This site poses a mixed-chemistry problem. The target offers acidic side chains close to basic ones, a few exposed aromatic rings, and polar loops with little grease to bury. A binder has to pair its charges correctly and still find enough flat surface to pack against. The target is the NifU N-terminal domain-containing protein of the NIF system, from Alphaproteobacteria; NifU-type proteins act as scaffolds for building iron-sulfur clusters. The binder is a nanobody. All the structures and binding outcomes below were computed; none was measured.

Target sequence: MANELYQKQIIELARESRKRTRIDAPDTTIRFDNPLCGDRIDLDFLIEDGRISDIGFKVRGCALCEASSELLAQNANGYQLQELNTVGSKLSDYLVGKIENPDWEGFEVFEPVKSVPPRHECVLLPFNAIKKVI

Starting nanobody: QVQLVESGGGLVQAGGSLRLSCAASGITISDYDMAWYRQDPGKQRALVARIGSRGYTLYDDSVKGRFTISRDNAKNTVHLQMNSLKPEDTAVYYCNAYNKKTKDDYWGQGTQVTVSS

This is the structural model for those sequences.
Amino acid sequence: MANELYQKQIIELARESRKRTRIDAPDTTIRFDNPLCGDRIDLDFLIEDGRISDIGFKVRGCALCEASSELLAQNANGYQLQELNTVGSKLSDYLVGKIENPDWEGFEVFEPVKSVPPRHECVLLPFNAIKKVI
Amino acid sequence: QVQLVESGGGLVQAGGSLRLSCAASGITISDYDMAWYRQDPGKQRALVARIGSRGYTLYDDSVKGRFTISRDNAKNTVHLQMNSLKPEDTAVYYCNAYNKKTKDDYWGQGTQVTVSS
Repeated sequence: MANELYQKQIIELARESRKRTRIDAPDTTIRFDNPLCGDRIDLDFLIEDGRISDIGFKVRGCALCEASSELLAQNANGYQLQELNTVGSKLSDYLVGKIENPDWEGFEVFEPVKSVPPRHECVLLPFNAIKKVI
Repeated sequence: QVQLVESGGGLVQAGGSLRLSCAASGITISDYDMAWYRQDPGKQRALVARIGSRGYTLYDDSVKGRFTISRDNAKNTVHLQMNSLKPEDTAVYYCNAYNKKTKDDYWGQGTQVTVSS
């Protein structure tokens, strides 16, 4: 029952992610290709007064990668880029059970992924991309 | 009319403590990410600490372990407990409220913190 609701929400987020576009003249672009599974993400940011003001992206991966990228775009405005590394670390801690509640609205859709460790990398893709550069 | 009013700043000796308070009116802070920023003369405002609407906290490395941000949604207030103060903590401190959904962005007037040796 709860897992079916979360699966539907993941699929809906993934569909929303596919409507996102790249930013034509971004302040920062971050690219990551995962050579193990072929997942790829391009993240574009506009920055105003040291904080994210807009996000564009293109992701190639599973629905989990897509849903995670969409949640990044829905939540990251107002954050500094380096803060996203902390957000990613806390999401990783949530997935492995070190913390009970994720901080960003929407991350709870990944509750069913906690029991599927090989899929944690999919959820973390956009944050791992940011960590590699920032 | 939205207002963020900081208080609790002042002059303190190095090693001392201050507690900054930010009282919000015109908004319900439970919907907002709250933060403290500092500003040095001629520089951009820099994040000191953030507390998200659901309790996420982040601290600048220079204050981690010394400062604690907290929120009291019932009283519509945010606090910054500043312990083990150093002269380099001297700055004007600003309260910030940001709503990720509406992109509303509000700032207080600032409160001076001065740490003497």

Numbering runs sequentially along each chain. In the starting model, the binder's CDR2 did much of the work. Its Arg50 and Arg54 formed salt bridges with the target's Glu83 and Glu108, Tyr56 packed on Asp103, and Leu58 packed on Thr86. In CDR3, Tyr98 lay on Asn77 and Gly78, Lys100 hydrogen-bonded to Asn75, and Asp105 paired with Arg51. This was the first template.

## Candidate 1: positions 58 and 98

Tyrosine in place of Leu58 and arginine in place of Tyr98 in the binder were together predicted to raise affinity for the target. Leu58 had packed on the target's Thr86 alone, while Tyr58 reached Glu83 as well. Arg98 kept the packing on Asn77 and Gly78 and added a hydrogen bond to Asn77, despite sitting near the like-charged Arg51 of the target. A larger ring at 58 and a more polar side chain at 98 plausibly both helped, but the pair was not separated. Both edits went into the template.

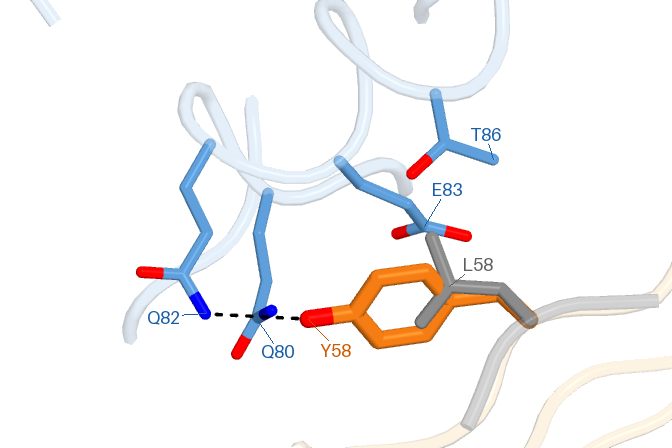
Close-up of tyrosine in place of Leu58, with the old side chain gray, the new one orange, and target residues including Glu83 and Thr86 blue. In every panel, a dashed line is a polar contact in that particular model; the text goes by what most predictions agree on, which may be fewer bonds.

## Candidate 2: positions 54, 56 and 58

Computed asparagine in place of Arg54, tryptophan in place of Tyr56 and leucine in place of Tyr58, against the template: strongly negative for binding. Arg54 had formed a salt bridge with the target's Glu108 and packed on Asp103 and Glu105; Asn54 only grazed Asp103. Trp56 gained Trp104 but lost Glu83, Val87 and Lys90, while Leu58 still packed on Glu83 and Thr86. Losing a positive charge beside acidic residues probably hurt, though three edits together cannot assign the blame. The template stayed as it was.

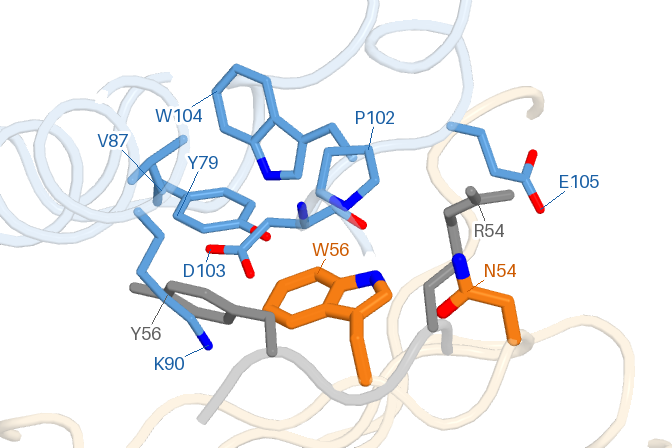
Close-up of tryptophan in place of Tyr56 and asparagine in place of Arg54, near target residues Tyr79, Asp103, Trp104 and Glu105.

## Candidate 3: position 58

Tryptophan in place of Tyr58, within the binding region of the binder, was predicted to favor binding to the target. This edit stood alone, so the gain belongs to it. Both side chains packed on the target's Glu83 and Thr86, so the list of partners barely explains the improvement. The broader aromatic surface of tryptophan may simply have covered those residues better. Trp58 joined the template.

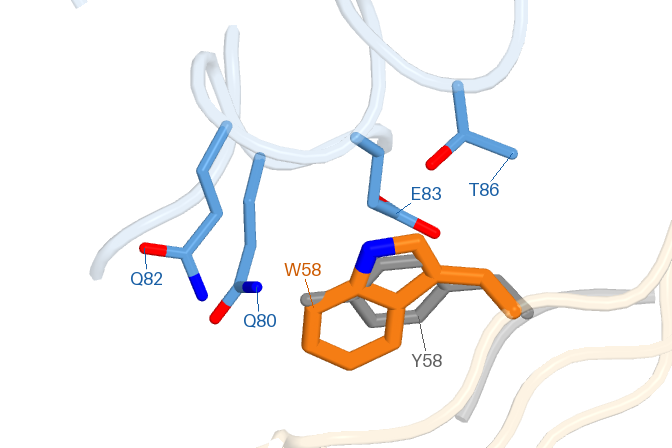
Close-up of tryptophan in place of Tyr58, near target residues Gln80, Glu83 and Thr86.

## Candidate 4: positions 33 and 54

With isoleucine in place of Asp33 and tyrosine in place of Arg54, predicted binding fell sharply. In the template, Asp33 hydrogen-bonded to the target's Tyr79, and Arg54 formed a salt bridge with Glu108 and a hydrogen bond to the backbone of Pro102. The model could not place this candidate reliably, so its new contacts are unknown. Both edits removed a charge that had a polar partner, which may be why it failed. Neither was kept.

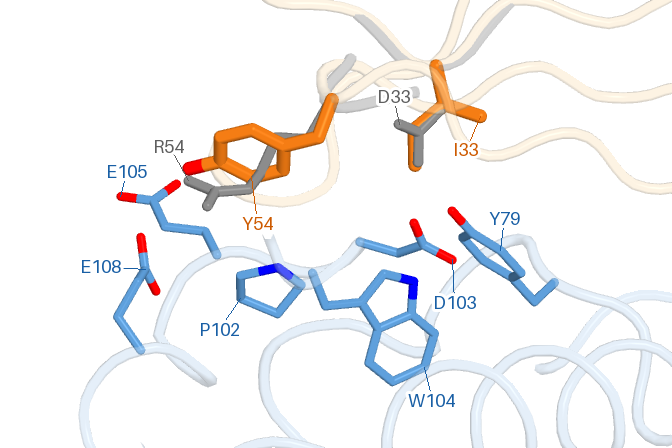
Close-up of tyrosine in place of Arg54 and isoleucine in place of Asp33, laid onto the earlier design's pose, near target residues Tyr79, Asp103, Glu105 and Glu108.

## Candidate 5: position 56

Serine in place of Tyr56 in the binder was predicted to lower affinity for the target by a wide margin. Tyr56 had packed on the target's Asp103; Ser56 instead hydrogen-bonded to Asp103 and Lys90. As a single edit, this is a clean comparison: the new hydrogen bonds apparently did not make up for the lost aromatic ring. Tyr56 stayed.

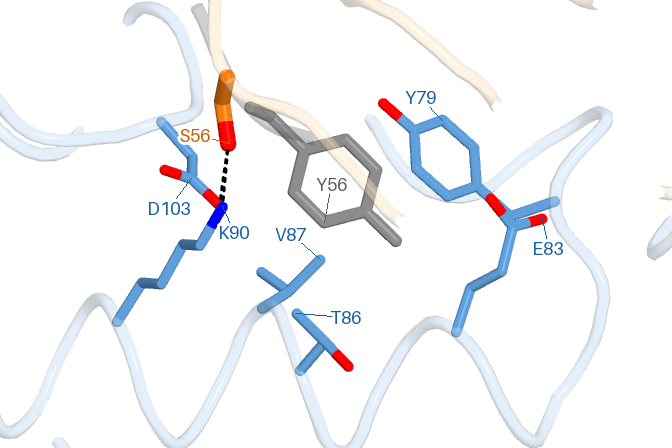
Close-up of serine in place of Tyr56, near target residues Tyr79, Glu83, Lys90 and Asp103.

## Candidate 6: positions 56 and 105

Computed lysine in place of Tyr56 and methionine in place of Asp105, against the template: strongly negative for binding. Asp105 had held a salt bridge with the target's Arg51, which methionine, being uncharged, cannot form. Lysine also gave up the ring at 56. Either loss could account for the drop, and the model offered no dependable pose to choose between them. The template did not change.

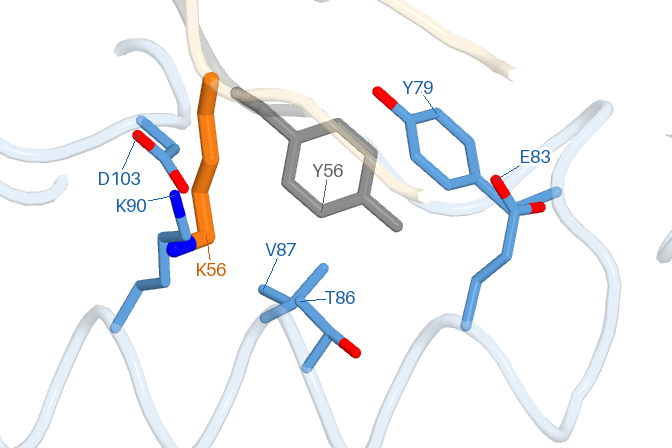
Close-up of lysine in place of Tyr56, laid onto the earlier design's pose, near target residues Tyr79, Glu83, Lys90 and Asp103.

## Candidate 7: positions 56 and 105 again

Tryptophan in place of Tyr56 and leucine in place of Asp105, within the binding region of the binder, were predicted to disfavor binding strongly. This time position 56 kept an aromatic ring, but the salt bridge from Asp105 to the target's Arg51 was again ruled out. That loss is a reasonable suspect, though the larger ring at 56 was not tested separately. With no reliable pose, the contacts could not settle it, and both edits were dropped.

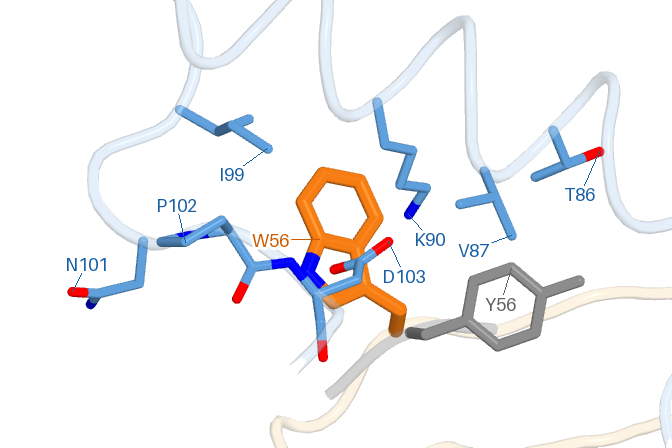
Close-up of tryptophan in place of Tyr56, laid onto the earlier design's pose, near target residues Val87, Lys90, Pro102 and Asp103.

## Candidate 8: positions 55 and 103

With aspartate in place of Gly55 and alanine in place of Lys103, predicted binding fell sharply. The template's contacts do not explain this: Gly55 had no lasting contact with the target, and Lys103 made only a marginal one with Asn77. The pose was unreliable too, so the cause remains open. The template carried on unchanged.

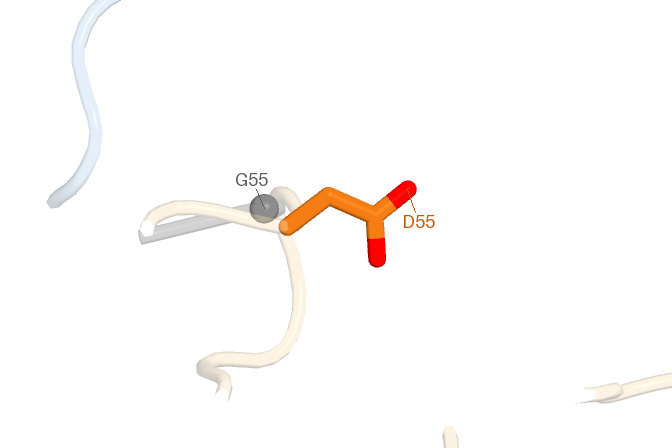
Close-up of aspartate in place of Gly55, laid onto the earlier design's pose, with no target residue close enough to be drawn.

## Candidate 9: position 100

Tyrosine in place of Lys100 in the binder was predicted to lower affinity for the target by a wide margin. Lys100 had packed on the target's Asn75 and Tyr79. The edit was made alone, so the loss is its own, although no trustworthy pose showed where the ring went. A bulky, uncharged ring may suit this polar spot less well than lysine's slim, charged chain. Lys100 was retained.

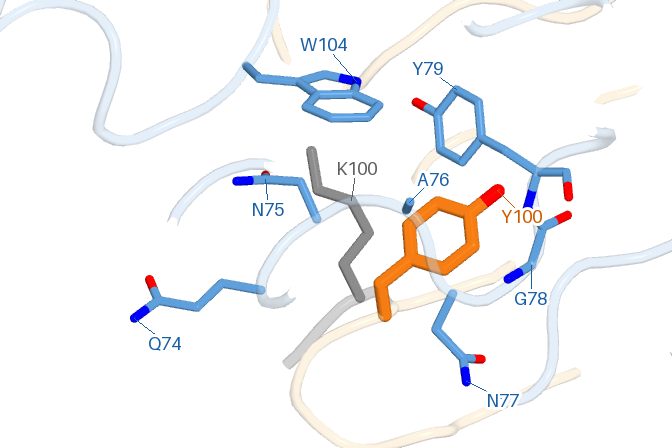
Close-up of tyrosine in place of Lys100, laid onto the earlier design's pose, near target residues Asn75, Asn77 and Tyr79.

## Candidate 10: positions 57, 58 and 103

Computed glutamate in place of Thr57, histidine in place of Trp58 and leucine in place of Lys103, against the template: strongly negative for binding. Trp58 had packed on the target's Glu83 and Thr86, whereas Thr57 and Lys103 had only slight contacts, with Lys90 and Asn77. Trading tryptophan for the smaller, more polar histidine is the likeliest weakness, but the three edits were never separated and the pose was unreliable. None was adopted.

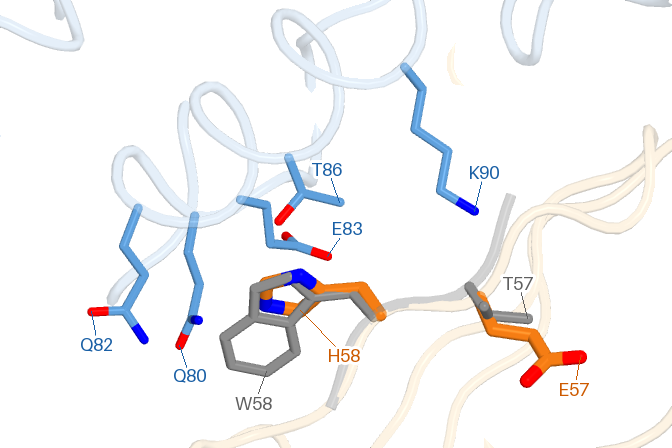
Close-up of histidine in place of Trp58 and glutamate in place of Thr57, laid onto the earlier design's pose, near target residues Glu83, Thr86 and Lys90.

## Candidate 11: positions 28, 53 and 54

Serine in place of Thr28, threonine in place of Ser53 and lysine in place of Arg54, within the binding region of the binder, were predicted to favor binding to the target. The contacts do not readily explain why. Arg54 lost its salt bridge with the target's Glu108, while Lys54 packed on Asp103, Trp104 and Glu105. Positions 28 and 53 had no steady target contact before or after. Lysine did keep a positive charge beside acidic residues, but the credit cannot be divided. All three edits entered the template.

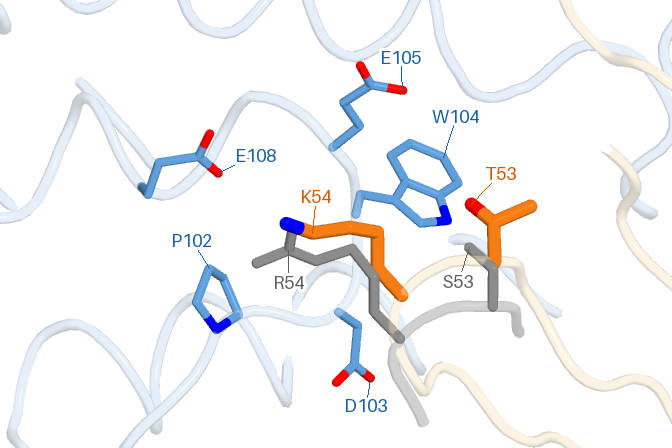
Close-up of lysine in place of Arg54 and threonine in place of Ser53, near target residues Asp103, Trp104, Glu105 and Glu108.

## Candidate 12: positions 54 and 98

With arginine in place of Lys54 and aspartate in place of Arg98, predicted binding fell sharply. Arginine had already served at 54 in earlier templates, so suspicion leans toward position 98, without proof. There, Arg98 had hydrogen-bonded to the target's Asn77 and packed on Gly78. Aspartate might look attractive near the target's Arg51, but it is shorter and reverses the charge. No reliable pose emerged, and the template kept Lys54 and Arg98.

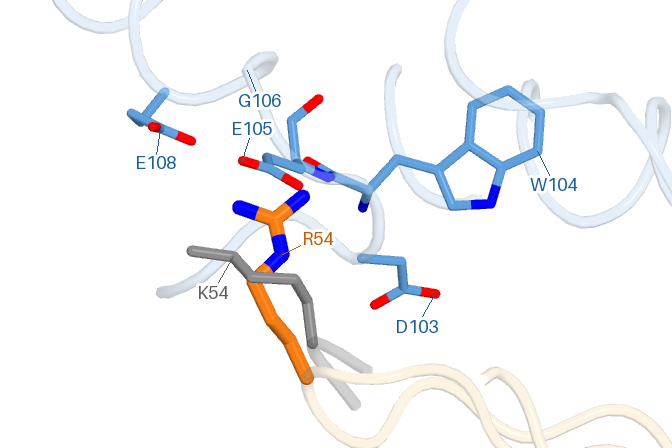
Close-up of arginine in place of Lys54, laid onto the earlier design's pose, near target residues Asp103, Trp104, Glu105 and Glu108.

## Candidate 13: positions 56, 98 and 100

Phenylalanine in place of Tyr56, tyrosine in place of Arg98 and phenylalanine in place of Lys100 in the binder were predicted to lower affinity for the target by a wide margin. In the template, all three side chains hydrogen-bonded to the target: Tyr56 to Glu83, Arg98 to Asn77 and Lys100 to Asn75. Neither phenylalanine can replace such a bond through its side chain, which may have contributed. The pose was not dependable, and all three edits were set aside.

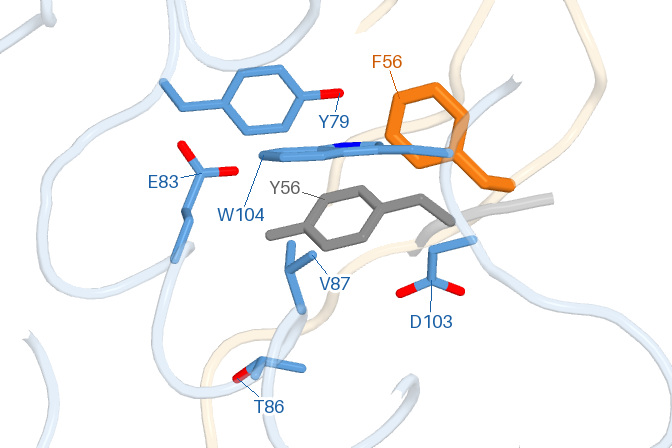
Close-up of phenylalanine in place of Tyr56, near target residues Tyr79, Glu83, Thr86 and Asp103.

## Candidate 14: positions 50 and 55

Computed lysine in place of Arg50 and threonine in place of Gly55, against the template: strongly negative for binding. Arg50 had packed on the target's Tyr79, formed a salt bridge with Glu83 and hydrogen-bonded to the backbone of Gly78. Lysine keeps the charge but has fewer polar groups, so it may not have sustained all of that. Gly55 had only brushed Asp103. The edits came together and the pose was uncertain, so Arg50 and Gly55 both stayed.

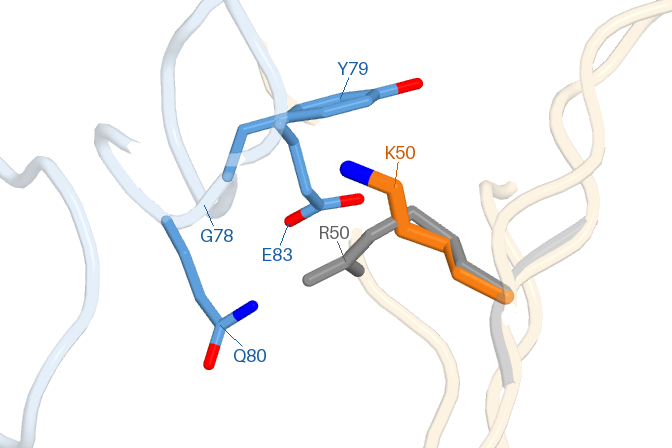
Close-up of lysine in place of Arg50, laid onto the earlier design's pose, near target residues Gly78, Tyr79 and Glu83.

## Candidate 15: position 56

Histidine in place of Tyr56, within the binding region of the binder, was predicted to disfavor binding strongly. Tyr56 had packed on the target's Tyr79, Thr86, Val87 and Asp103 and hydrogen-bonded to Glu83. Histidine is aromatic and polar but smaller, and probably could not cover the same ground. This was a lone edit, so the loss is its own, even without a trustworthy pose. The template kept its tyrosine.

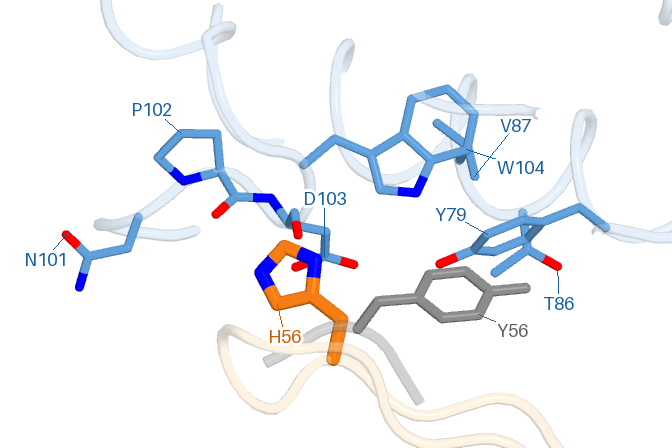
Close-up of histidine in place of Tyr56, laid onto the earlier design's pose, near target residues Tyr79, Thr86, Val87 and Asp103.

## Candidate 16: positions 52 and 56

With proline in place of Gly52 and isoleucine in place of Tyr56, predicted binding fell sharply. Isoleucine offers neither the ring nor the hydroxyl that Tyr56 had used against the target. Gly52 had made only a faint contact with Tyr79, but proline is rigid and could have disturbed the loop. The two effects cannot be told apart here, and neither edit was carried forward.

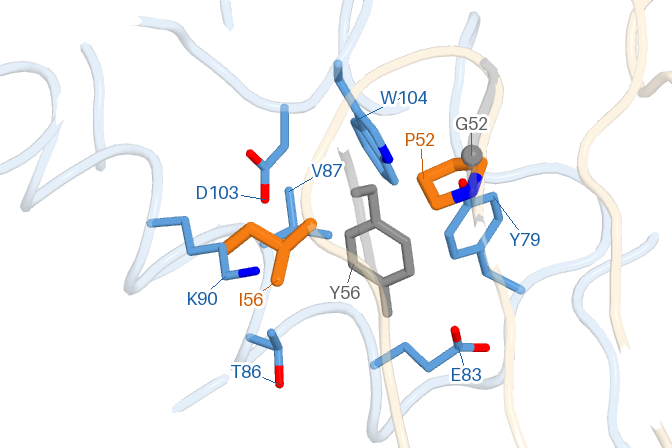
Close-up of isoleucine in place of Tyr56 and proline in place of Gly52, laid onto the earlier design's pose, near target residues Tyr79, Glu83, Val87 and Asp103.

## Candidate 17: positions 58 and 98

Leucine in place of Trp58 and tyrosine in place of Arg98 in the binder were predicted to lower affinity for the target by a wide margin. These were the starting residues at both positions. Leu58 packed on the target's Thr86 but no longer on Glu83. Tyr98 packed on Asn77 and Gly78 without the hydrogen bond to Asn77. Asn96 gained a hydrogen bond to Arg51, while Asp33 lost its own to Tyr79. The smaller side chain at 58 probably cost packing, though the pair was tested only together. The template stood.

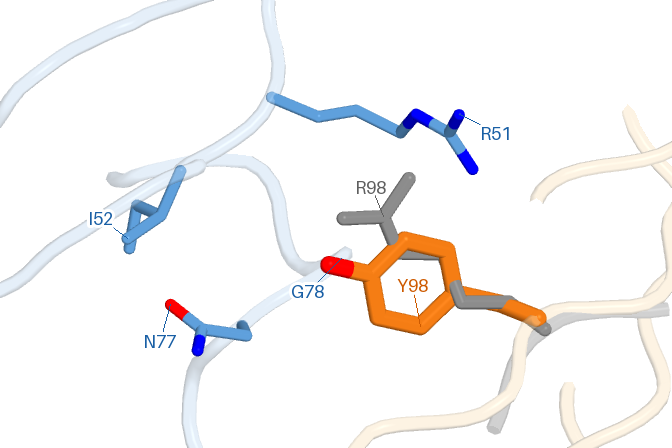
Close-up of tyrosine in place of Arg98, near target residues Arg51, Asn77 and Gly78.

## The best design and what this target wants

The best design was therefore the template set by candidate 11, predicted to bind far better than the start. It carried Ser28, Thr53, Lys54, Trp58 and Arg98.

Final nanobody: QVQLVESGGGLVQAGGSLRLSCAASGISISDYDMAWYRQDPGKQRALVARIGTKGYTWYDDSVKGRFTISRDNAKNTVHLQMNSLKPEDTAVYYCNARNKKTKDDYWGQGTQVTVSS

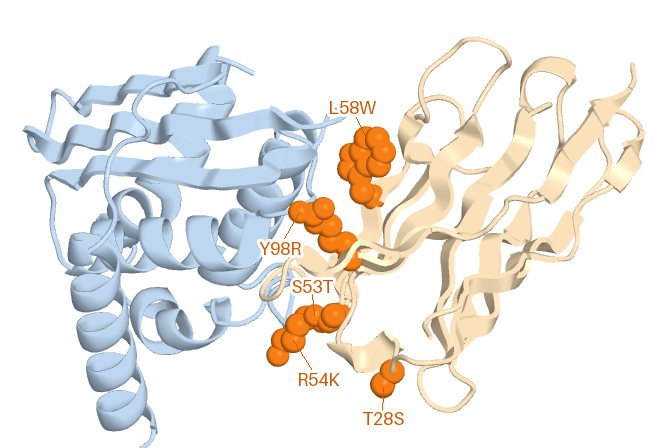
The whole final complex, with the target pale blue, the binder pale orange, and the side chains that differ from the start shown as orange spheres.

The predictions favored a large aromatic at binder position 58, over the target's Glu83 and Thr86. Tryptophan beat tyrosine in a direct comparison, while histidine and leucine appeared only in failed combinations. Position 56 favored tyrosine: serine and histidine each failed alone, and tryptophan, lysine, phenylalanine and isoleucine failed alongside other edits.

Around these rings, the predictions favored matched charge. Position 54 wanted a positive side chain near the target's Asp103 and Glu105; both arginine and lysine appeared in successful templates. Arg50 suited Glu83 and Tyr79, and Asp105 suited Arg51, though their replacements were tested only in combinations. Lys100 suited Asn75, and tyrosine there failed alone. Arg98 suited Asn77 and Asp33 suited Tyr79, again with evidence only from grouped edits.

What to avoid, on these predictions, is shrinking the rings at 56 or 58, or swapping paired charges for greasy side chains. Changes at Gly52, Gly55 and Lys103 also deserve caution, but they were never tested alone.